# Antibody Fv variants against a Nocardioides Mce-associated membrane protein

The binder covers a surface of the Nocardioides Mce-associated membrane protein where helices lie alongside strands. Much of this patch is aromatic or aliphatic, with several arginines and acidic side chains among its polar residues. All structures and binding effects described here come from computation, not measurement.

Target sequence: MVVAAWSGLSLRSSTHDADDRDAALEAARRAAQTFTTYDYRELDGSFDALLALGTENFRSSFGEAVKQLRPIIRREKARSSGEVVATALGDSTGDDSVMVLVAMDVRVDNRSAQQGEERRFRLRLALQRIEGEWLLDEIATVT

Starting Fv: VH: QITLKESGPTLVKPTQTLTLTCTFSGFFLPHGQYADSWIRQPPGKALEWLALIDDDDNKRNNPSLKSRLTVTKDTSKNQVVLTMTNMDPVDTATYYCARTFFGPVFDYWGQGTLVTVSS VL: DIQMTQSPSSLSTSVGDRVTITCRASQGISKGLAWYQQKPGKAPKLLIYENAPDGSGVASRFSGSGSGTDFTFTISSLQPEDVATYFCQQFLSSPTTFGQGTKLEIK

The predicted pose of the binder on its target:
Amino acid sequence: MVVAAWSGLSLRSSTHDADDRDAALEAARRAAQTFTTYDYRELDGSFDALLALGTENFRSSFGEAVKQLRPIIRREKARSSGEVVATALGDSTGDDSVMVLVAMDVRVDNRSAQQGEERRFRLRLALQRIEGEWLLDEIATVT
Amino acid sequence: QITLKESGPTLVKPTQTLTLTCTFSGFFLPHGQYADSWIRQPPGKALEWLALIDDDDNKRNNPSLKSRLTVTKDTSKNQVVLTMTNMDPVDTATYYCARTFFGPVFDYWGQGTLVTVSS
Amino acid sequence: DIQMTQSPSSLSTSVGDRVTITCRASQGISKGLAWYQQKPGKAPKLLIYENAPDGSGVASRFSGSGSGTDFTFTISSLQPEDVATYFCQQFLSSPTTFGQGTKLEIK
Repeated sequence: MVVAAWSGLSLRSSTHDADDRDAALEAARRAAQTFTTYDYRELDGSFDALLALGTENFRSSFGEAVKQLRPIIRREKARSSGEVVATALGDSTGDDSVMVLVAMDVRVDNRSAQQGEERRFRLRLALQRIEGEWLLDEIATVT
Repeated sequence: QITLKESGPTLVKPTQTLTLTCTFSGFFLPHGQYADSWIRQPPGKALEWLALIDDDDNKRNNPSLKSRLTVTKDTSKNQVVLTMTNMDPVDTATYYCARTFFGPVFDYWGQGTLVTVSS
Repeated sequence: DIQMTQSPSSLSTSVGDRVTITCRASQGISKGLAWYQQKPGKAPKLLIYENAPDGSGVASRFSGSGSGTDFTFTISSLQPEDVATYFCQQFLSSPTTFGQGTKLEIK
């Protein structure tokens, strides 16, 4: 009887799933923090850091939006800082995909509203595992 | 690519209620510093701002239209909806949706939809 | 409400000419004014915000000036692709209001 081997396999499967889950939550936390943190004086660095955390799909879709938003952010002298409050796993559509829900506190200052109010946002991040790494595939605000 | 598109009826009769939907597509930063507006342009006349809703669900209507206007938002569908009651032939116009980021100017516009009010 | 009076209502001129369009506010608005370009059948596009071009995508021939009640939009050398209606927006006082527009054509 292979009780020890079965228990070892079951334990390693559970440990791998738990470690994999923790890695996905950490990747989502980092992506959400990077997504909500920028300064109009150093936009290229912030946006490059965010794109580096993403899949090809994310870089393709987000990169174009960033190019369009960059001049607006500079015009308004906008600065944003975010802090992750909580994360939670959502639905999984496969071994290599997961949804993470992130609660953020975000403050945005601009030339029209110095000392902007802190606001609570909820984000939905779709992550894909590629070569052992969880990458951001999509991000959206949820209510 | 960020896009806005208006949809709804192109012909309404006087006294009817107009409902227009603006659908947003593309990637937007979730920073709580944008507002969505409805703006109309009667043929050959100046643009007129109608109403706005911001990302905190605060709403403002142009006082000249009183309570004829209702603006709502459905974030799950990326949509903003305008309802305008008691339509009249003078309300014939091209209706635009537009998004403001951070400042007081309209950074992105839809292509517009012509709404004709005719008996 | 702040009334914006724009002139001329239409203008026909030649490629290479200097074009000047004005907006006058019924009361002082400091520099709280923007200029838009609307090509036929297209959505408006923001060109000038507080007398400065809106980002790097605005051609250098477009400029704005003025403060208080009198504002000027200038195209230094008209190009064929500049055929459009141009209008101003005041954003200092609610509700925001627009000029009637200037239809620009090429002879």

Numbering is sequential along each chain and follows no antibody scheme. Binder residues carry VH or VL, and residues without a chain label belong to the target. Each trial is compared with the reference, the best design up to that point.

At the start, CDR-H1 lies over Phe35, Thr36, Phe62 and Leu69, while CDR-H3 covers the helix from Leu69 to Glu76. Acidic side chains of the binder pair with Arg75, Arg111 and Arg119.

1. VH D56E ranks better than the starting design and becomes the reference. In CDR-H2, VH Asp56 forms a salt bridge with Arg119, on a target strand. Glutamate keeps the bridge and also rests against the arginine, so its extra methylene probably allows a closer fit with the same charge. Elsewhere, VH Leu29 gains contact with Tyr38 and VH His31 with Phe35, while VH Phe102 loses Ile73.

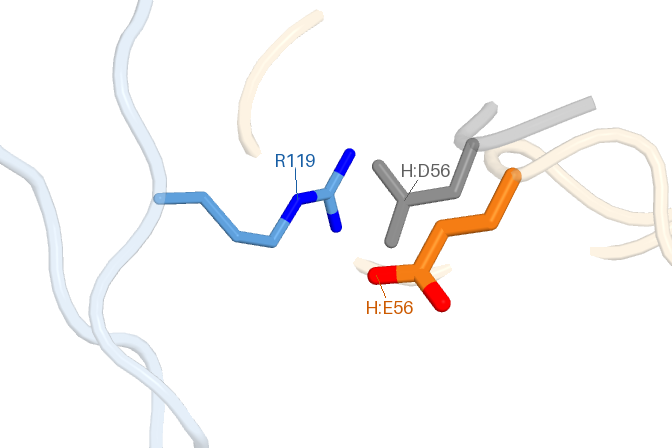
VH D56E beside Arg119, with the old side chain in gray, the new one in orange and the target in blue. Here and below, any dashes link polar atoms that lie close in one sampled model; the text goes by what most predictions agree on, which may be fewer bonds.

2. With VH F102D/VL Y49W/VL E50P, predicted binding is greatly reduced. In the reference, VH Phe102 of CDR-H3 lies against Glu76, Ala78, Val108 and Asn110, framework VL Tyr49 hydrogen-bonds to Glu76, and VL Glu50 of CDR-L2 pairs with Arg111. The variant cannot be placed reliably, so its contacts are unknown. A carboxylate near Glu76 and the removal of two polar partners are all plausible costs.

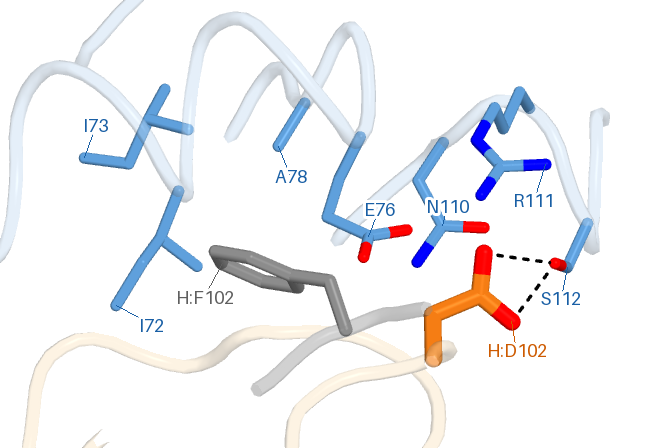
VH F102D among Ile72, Ile73, Glu76, Ala78 and Asn110.

3. VH F101H/VH F102P/VL D54S is far inferior by the score. The swaps remove the CDR-H3 phenyl rings that cover Leu69, Ile72 and the area around Ala78, along with the CDR-L2 salt bridge from VL Asp54 to Arg75. No dependable model of the complex results. Lost nonpolar cover, lost charge pairing or a loop constrained by proline could each contribute.

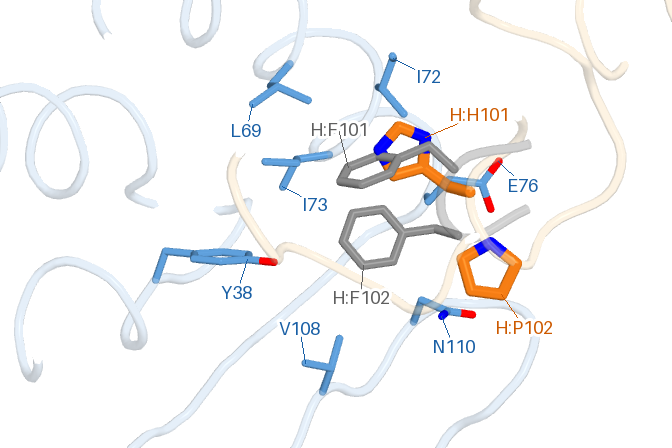
VH F101H/F102P laid onto the earlier design's pose, near Leu69, Ile72, Glu76 and Val108.

4. The single swap VH P104L ranks far worse. VH Pro104, in CDR-H3, only grazes Glu76 and Ser112, and the leucine variant has no trustworthy placement. Such light contacts do not explain so large a drop. Proline may hold the loop in a shape that presents its neighbours to the target.

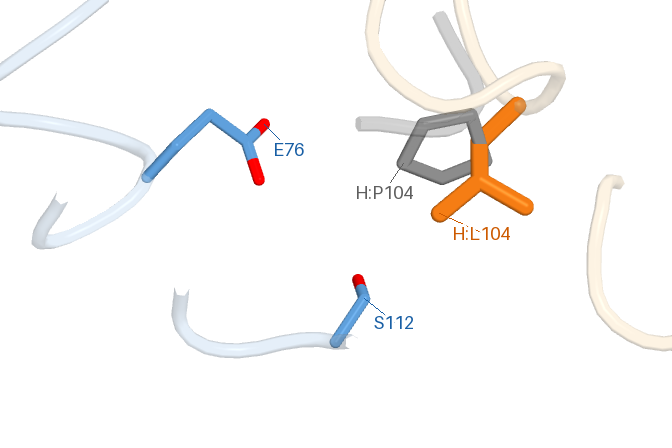
VH P104L laid onto the earlier design's pose, beside Glu76 and Ser112.

5. Predicted binding is reduced for VH L29F/VH H31G/VL D54Y. In CDR-H1, VH Phe29 keeps the leucine's contacts with Tyr38 and Leu69 but trades Phe35 for Ile73. VH Gly31 makes a backbone hydrogen bond to Tyr38 while giving up the histidine's packing against Phe35, Thr36, Tyr38, Val106 and Phe121. VL Tyr54 meets Pro71 and Ile72 in place of the Arg75 salt bridge. Nearby, VH Phe28 and VH Pro30 gain strand contacts, but VH Glu56 and VL Tyr49 lose packing. The missing ring and charge probably outweigh the gains, though their effects cannot be separated.

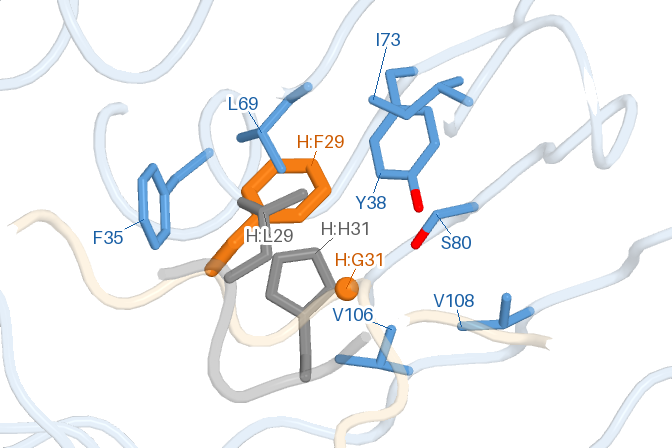
VH L29F/H31G with Phe35, Tyr38, Leu69, Ile73 and Val106.

6. VH H31Y/VH D107V/VL E50W ranks far worse, and the model cannot settle its position. The reference uses VH Asp107, in CDR-H3, to touch Ile72 and pair with Arg75, and VL Glu50 to pair with Arg111. Neutral replacements cannot form either salt bridge, which is a likely cost. Tyrosine preserves a ring at VH position 31, and this trial does not show how it would fare alone.

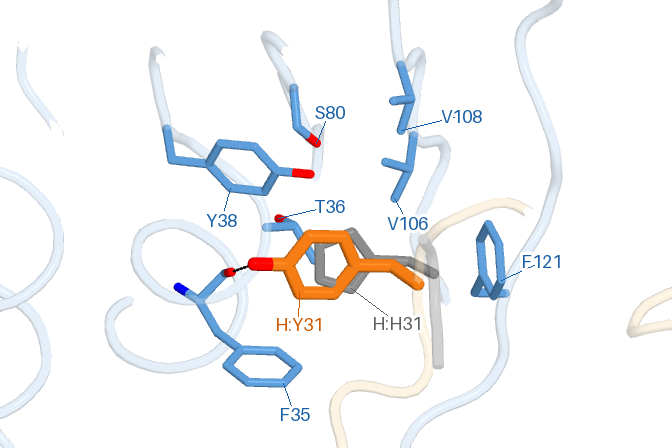
VH H31Y with Phe35, Thr36, Tyr38, Val106 and Phe121.

7. VH V105E is inferior by the score. VH Val105, in CDR-H3, only brushes Arg75, whereas glutamate forms salt bridges with both Arg75 and Arg111. It also comes close to the like charge of Glu76, and VL Tyr49 loses its hydrogen bond and packing with that residue. The repulsion and the lost contacts appear to cost more than the new bridges return.

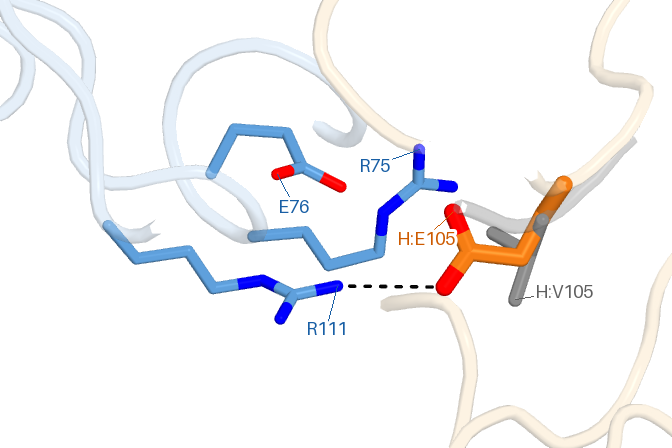
VH V105E beside Arg75, Glu76 and Arg111.

8. With VH F102L, predicted binding is improved, and the swap joins VH D56E in the reference. Leucine keeps the phenylalanine's contacts with Glu76 and Ala78, gives up Val108 and reaches Ile73. Packing against Asn110 gives way to a backbone hydrogen bond. A smaller hydrophobic side chain may let the loop sit more comfortably between the helix and Asn110.

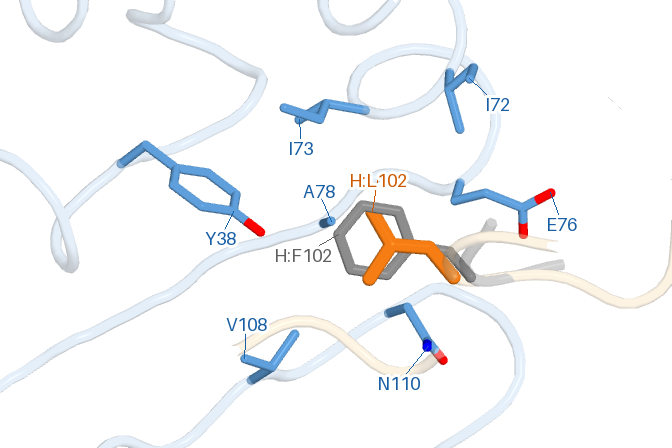
VH F102L among Ile73, Glu76, Ala78, Val108 and Asn110.

9. VH H31F/VH Q33P/VL A52I is superior by the score, and all three swaps are carried forward. Like the histidine, VH Phe31 contacts Phe35, Thr36, Val106 and Phe121, and it adds Leu123 and a backbone hydrogen bond to Tyr38. VH Pro33 loses the glutamine's hydrogen bond to Asn110 and only skims the target. VL position 52, in CDR-L2, makes no lasting contact before or after. A nonpolar ring in a mostly nonpolar pocket is a plausible source of the gain, but proline could also help by shaping CDR-H1.

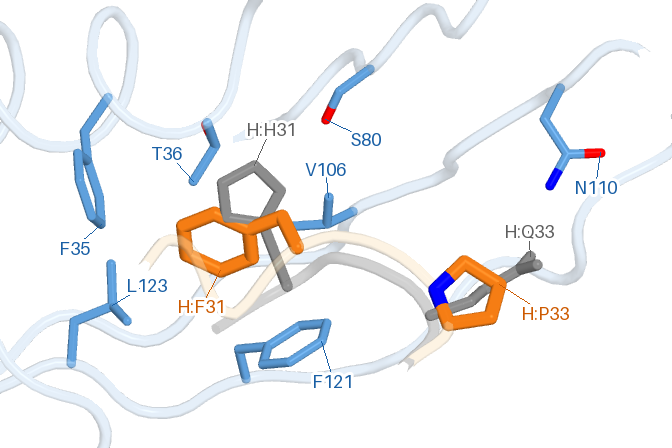
VH H31F/Q33P with Phe35, Thr36, Val106, Asn110, Phe121 and Leu123.

10. VH L102I ranks worse, so leucine stays. Isoleucine still meets Ile73, Glu76 and Ala78, but touches Asn110 without the backbone hydrogen bond. In CDR-H1, VH Pro33 gains Val108, while VH Phe31 loses Leu123 and its bond to Tyr38. Branching next to the backbone may shift CDR-H3 enough to disturb the neighbouring loop.

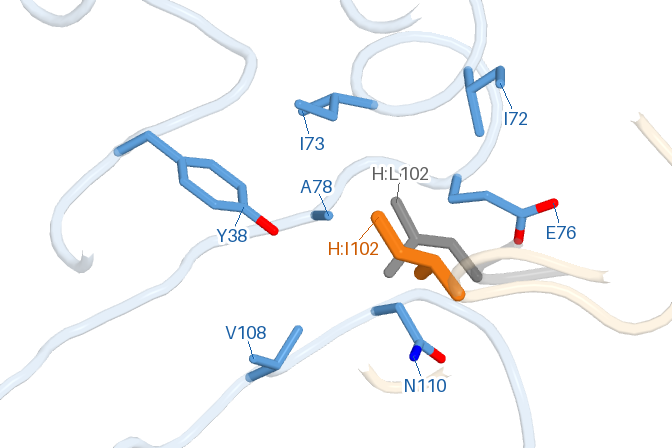
VH L102I with Tyr38, Ile73, Glu76, Ala78 and Asn110.

11. VL I52A leaves predicted binding essentially unchanged, and the reference keeps isoleucine. Neither side chain engages the target consistently. Because this reverses one swap from trial 9, it suggests that the gain there comes from one or both of the VH swaps.

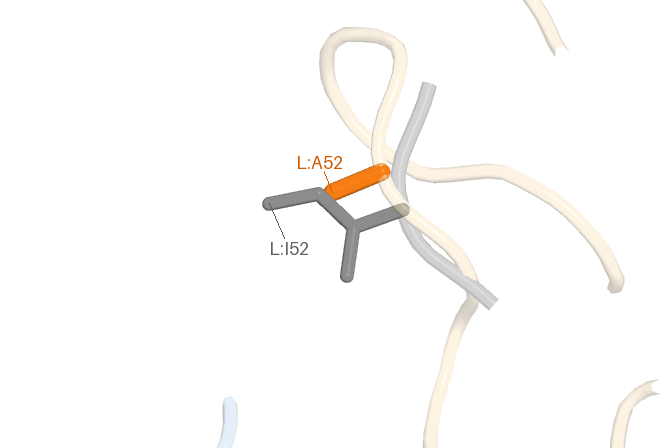
VL I52A, with no target residue close enough to be drawn.

12. The combination VH F31A/VH G103N/VL E50D is far inferior by the score and yields no reliable complex. Alanine is too small to fill the pocket occupied by VH Phe31. VH Gly103 makes only glancing contact with Glu76 but may give CDR-H3 a backbone shape it needs. Aspartate at VL position 50 keeps the charge with less reach toward Arg111. Any of these could account for the drop.

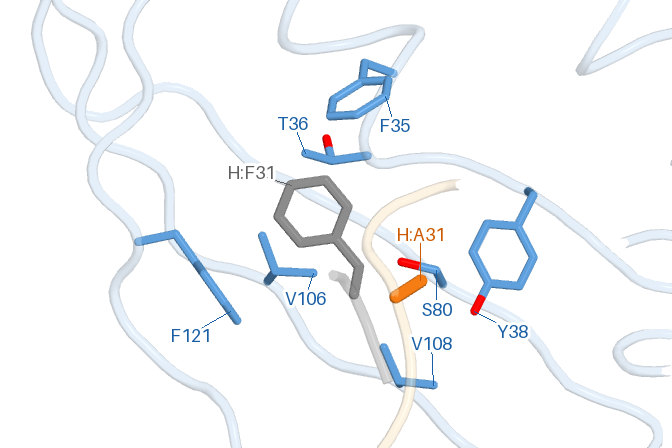
VH F31A laid onto the earlier design's pose, with Phe35, Thr36, Tyr38, Val106 and Phe121.

13. For VH L29I/VH F101T/VL D54L, predicted binding is sharply reduced. In the reference, VH Leu29 sits against Phe35, Tyr38 and Leu69, VH Phe101 also covers Leu69, and VL Asp54 pairs with Arg75. The variant is modelled in a different pose, where none of the new side chains holds a consistent contact. Changing anchors in three loops together probably leaves too little support for the original arrangement.

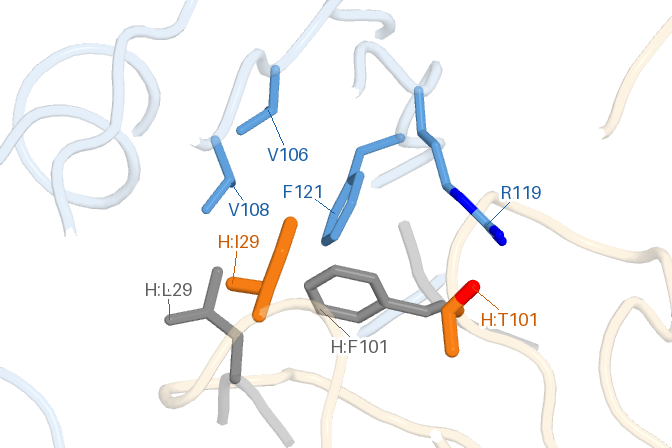
VH L29I/F101T, with the old binder laid onto the new pose and Val106, Val108, Arg119 and Phe121 drawn.

14. VH D107Q ranks worse than the reference. Glutamine retains the aspartate's contact with Ile72 but loses the salt bridge to Arg75, which points to a need for negative charge here. VH Phe31 also loses Leu123 and its hydrogen bond to Tyr38, so part of the cost may be indirect.

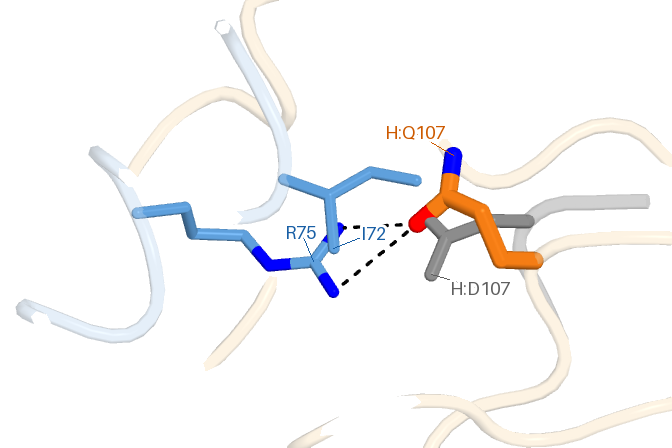
VH D107Q beside Ile72 and Arg75.

15. VH G32L is inferior by the score. In CDR-H1, VH Gly32 lightly touches Val108, and leucine makes similarly faint contact with Tyr38 and Leu69. Around it, VH Phe31 gains packing with Tyr38, VH Pro33 meets Val108 and VH Tyr108 hydrogen-bonds to Gln68. However, VH Leu29 loses Tyr38, and VH Phe31 again loses Leu123 and its backbone bond. The added bulk seems to rearrange the loop without finding a pocket of its own.

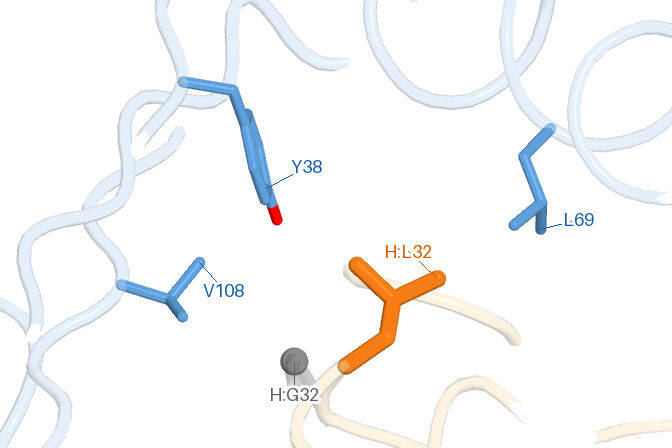
VH G32L with Tyr38, Leu69 and Val108.

The best design overall is the reference from trial 9, which carries VH H31F/Q33P/D56E/F102L and VL A52I. It ranks far better than the start, and its interface is predicted with moderate confidence.

Final Fv: VH: QITLKESGPTLVKPTQTLTLTCTFSGFFLPFGPYADSWIRQPPGKALEWLALIDDEDNKRNNPSLKSRLTVTKDTSKNQVVLTMTNMDPVDTATYYCARTFLGPVFDYWGQGTLVTVSS VL: DIQMTQSPSSLSTSVGDRVTITCRASQGISKGLAWYQQKPGKAPKLLIYENIPDGSGVASRFSGSGSGTDFTFTISSLQPEDVATYFCQQFLSSPTTFGQGTKLEIK

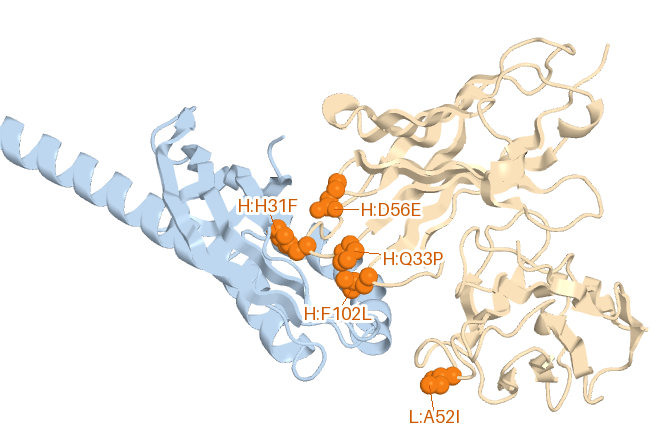
The whole final complex, with the target in pale blue, the binder in pale orange and the side chains that differ from the start as orange spheres.

The predictions favor a hydrophobic CDR-H1 over the patch around Phe35. VH Phe27, VH Leu29 and VH Pro30 cover it, and VH Phe31 reaches toward Val106, Phe121 and Leu123, although none of these is tested alone. In CDR-H3, VH Phe101 covers Leu69, and leucine suits VH position 102 better than phenylalanine or isoleucine.

Around this core, the predictions favor well-placed acids. Glutamate is preferred to aspartate at VH position 56, where it joins VH Asp55 at Arg119. VH Asp107 and VL Asp54 pair with Arg75, VL Glu50 pairs with Arg111, and VL Tyr49 supplies a hydrogen bond to Glu76. The models argue against neutralizing VH Asp107, adding an acid near Glu76, or putting leucine in place of VH Gly32 or VH Pro104, which hardly meet the target but probably shape the loops that do.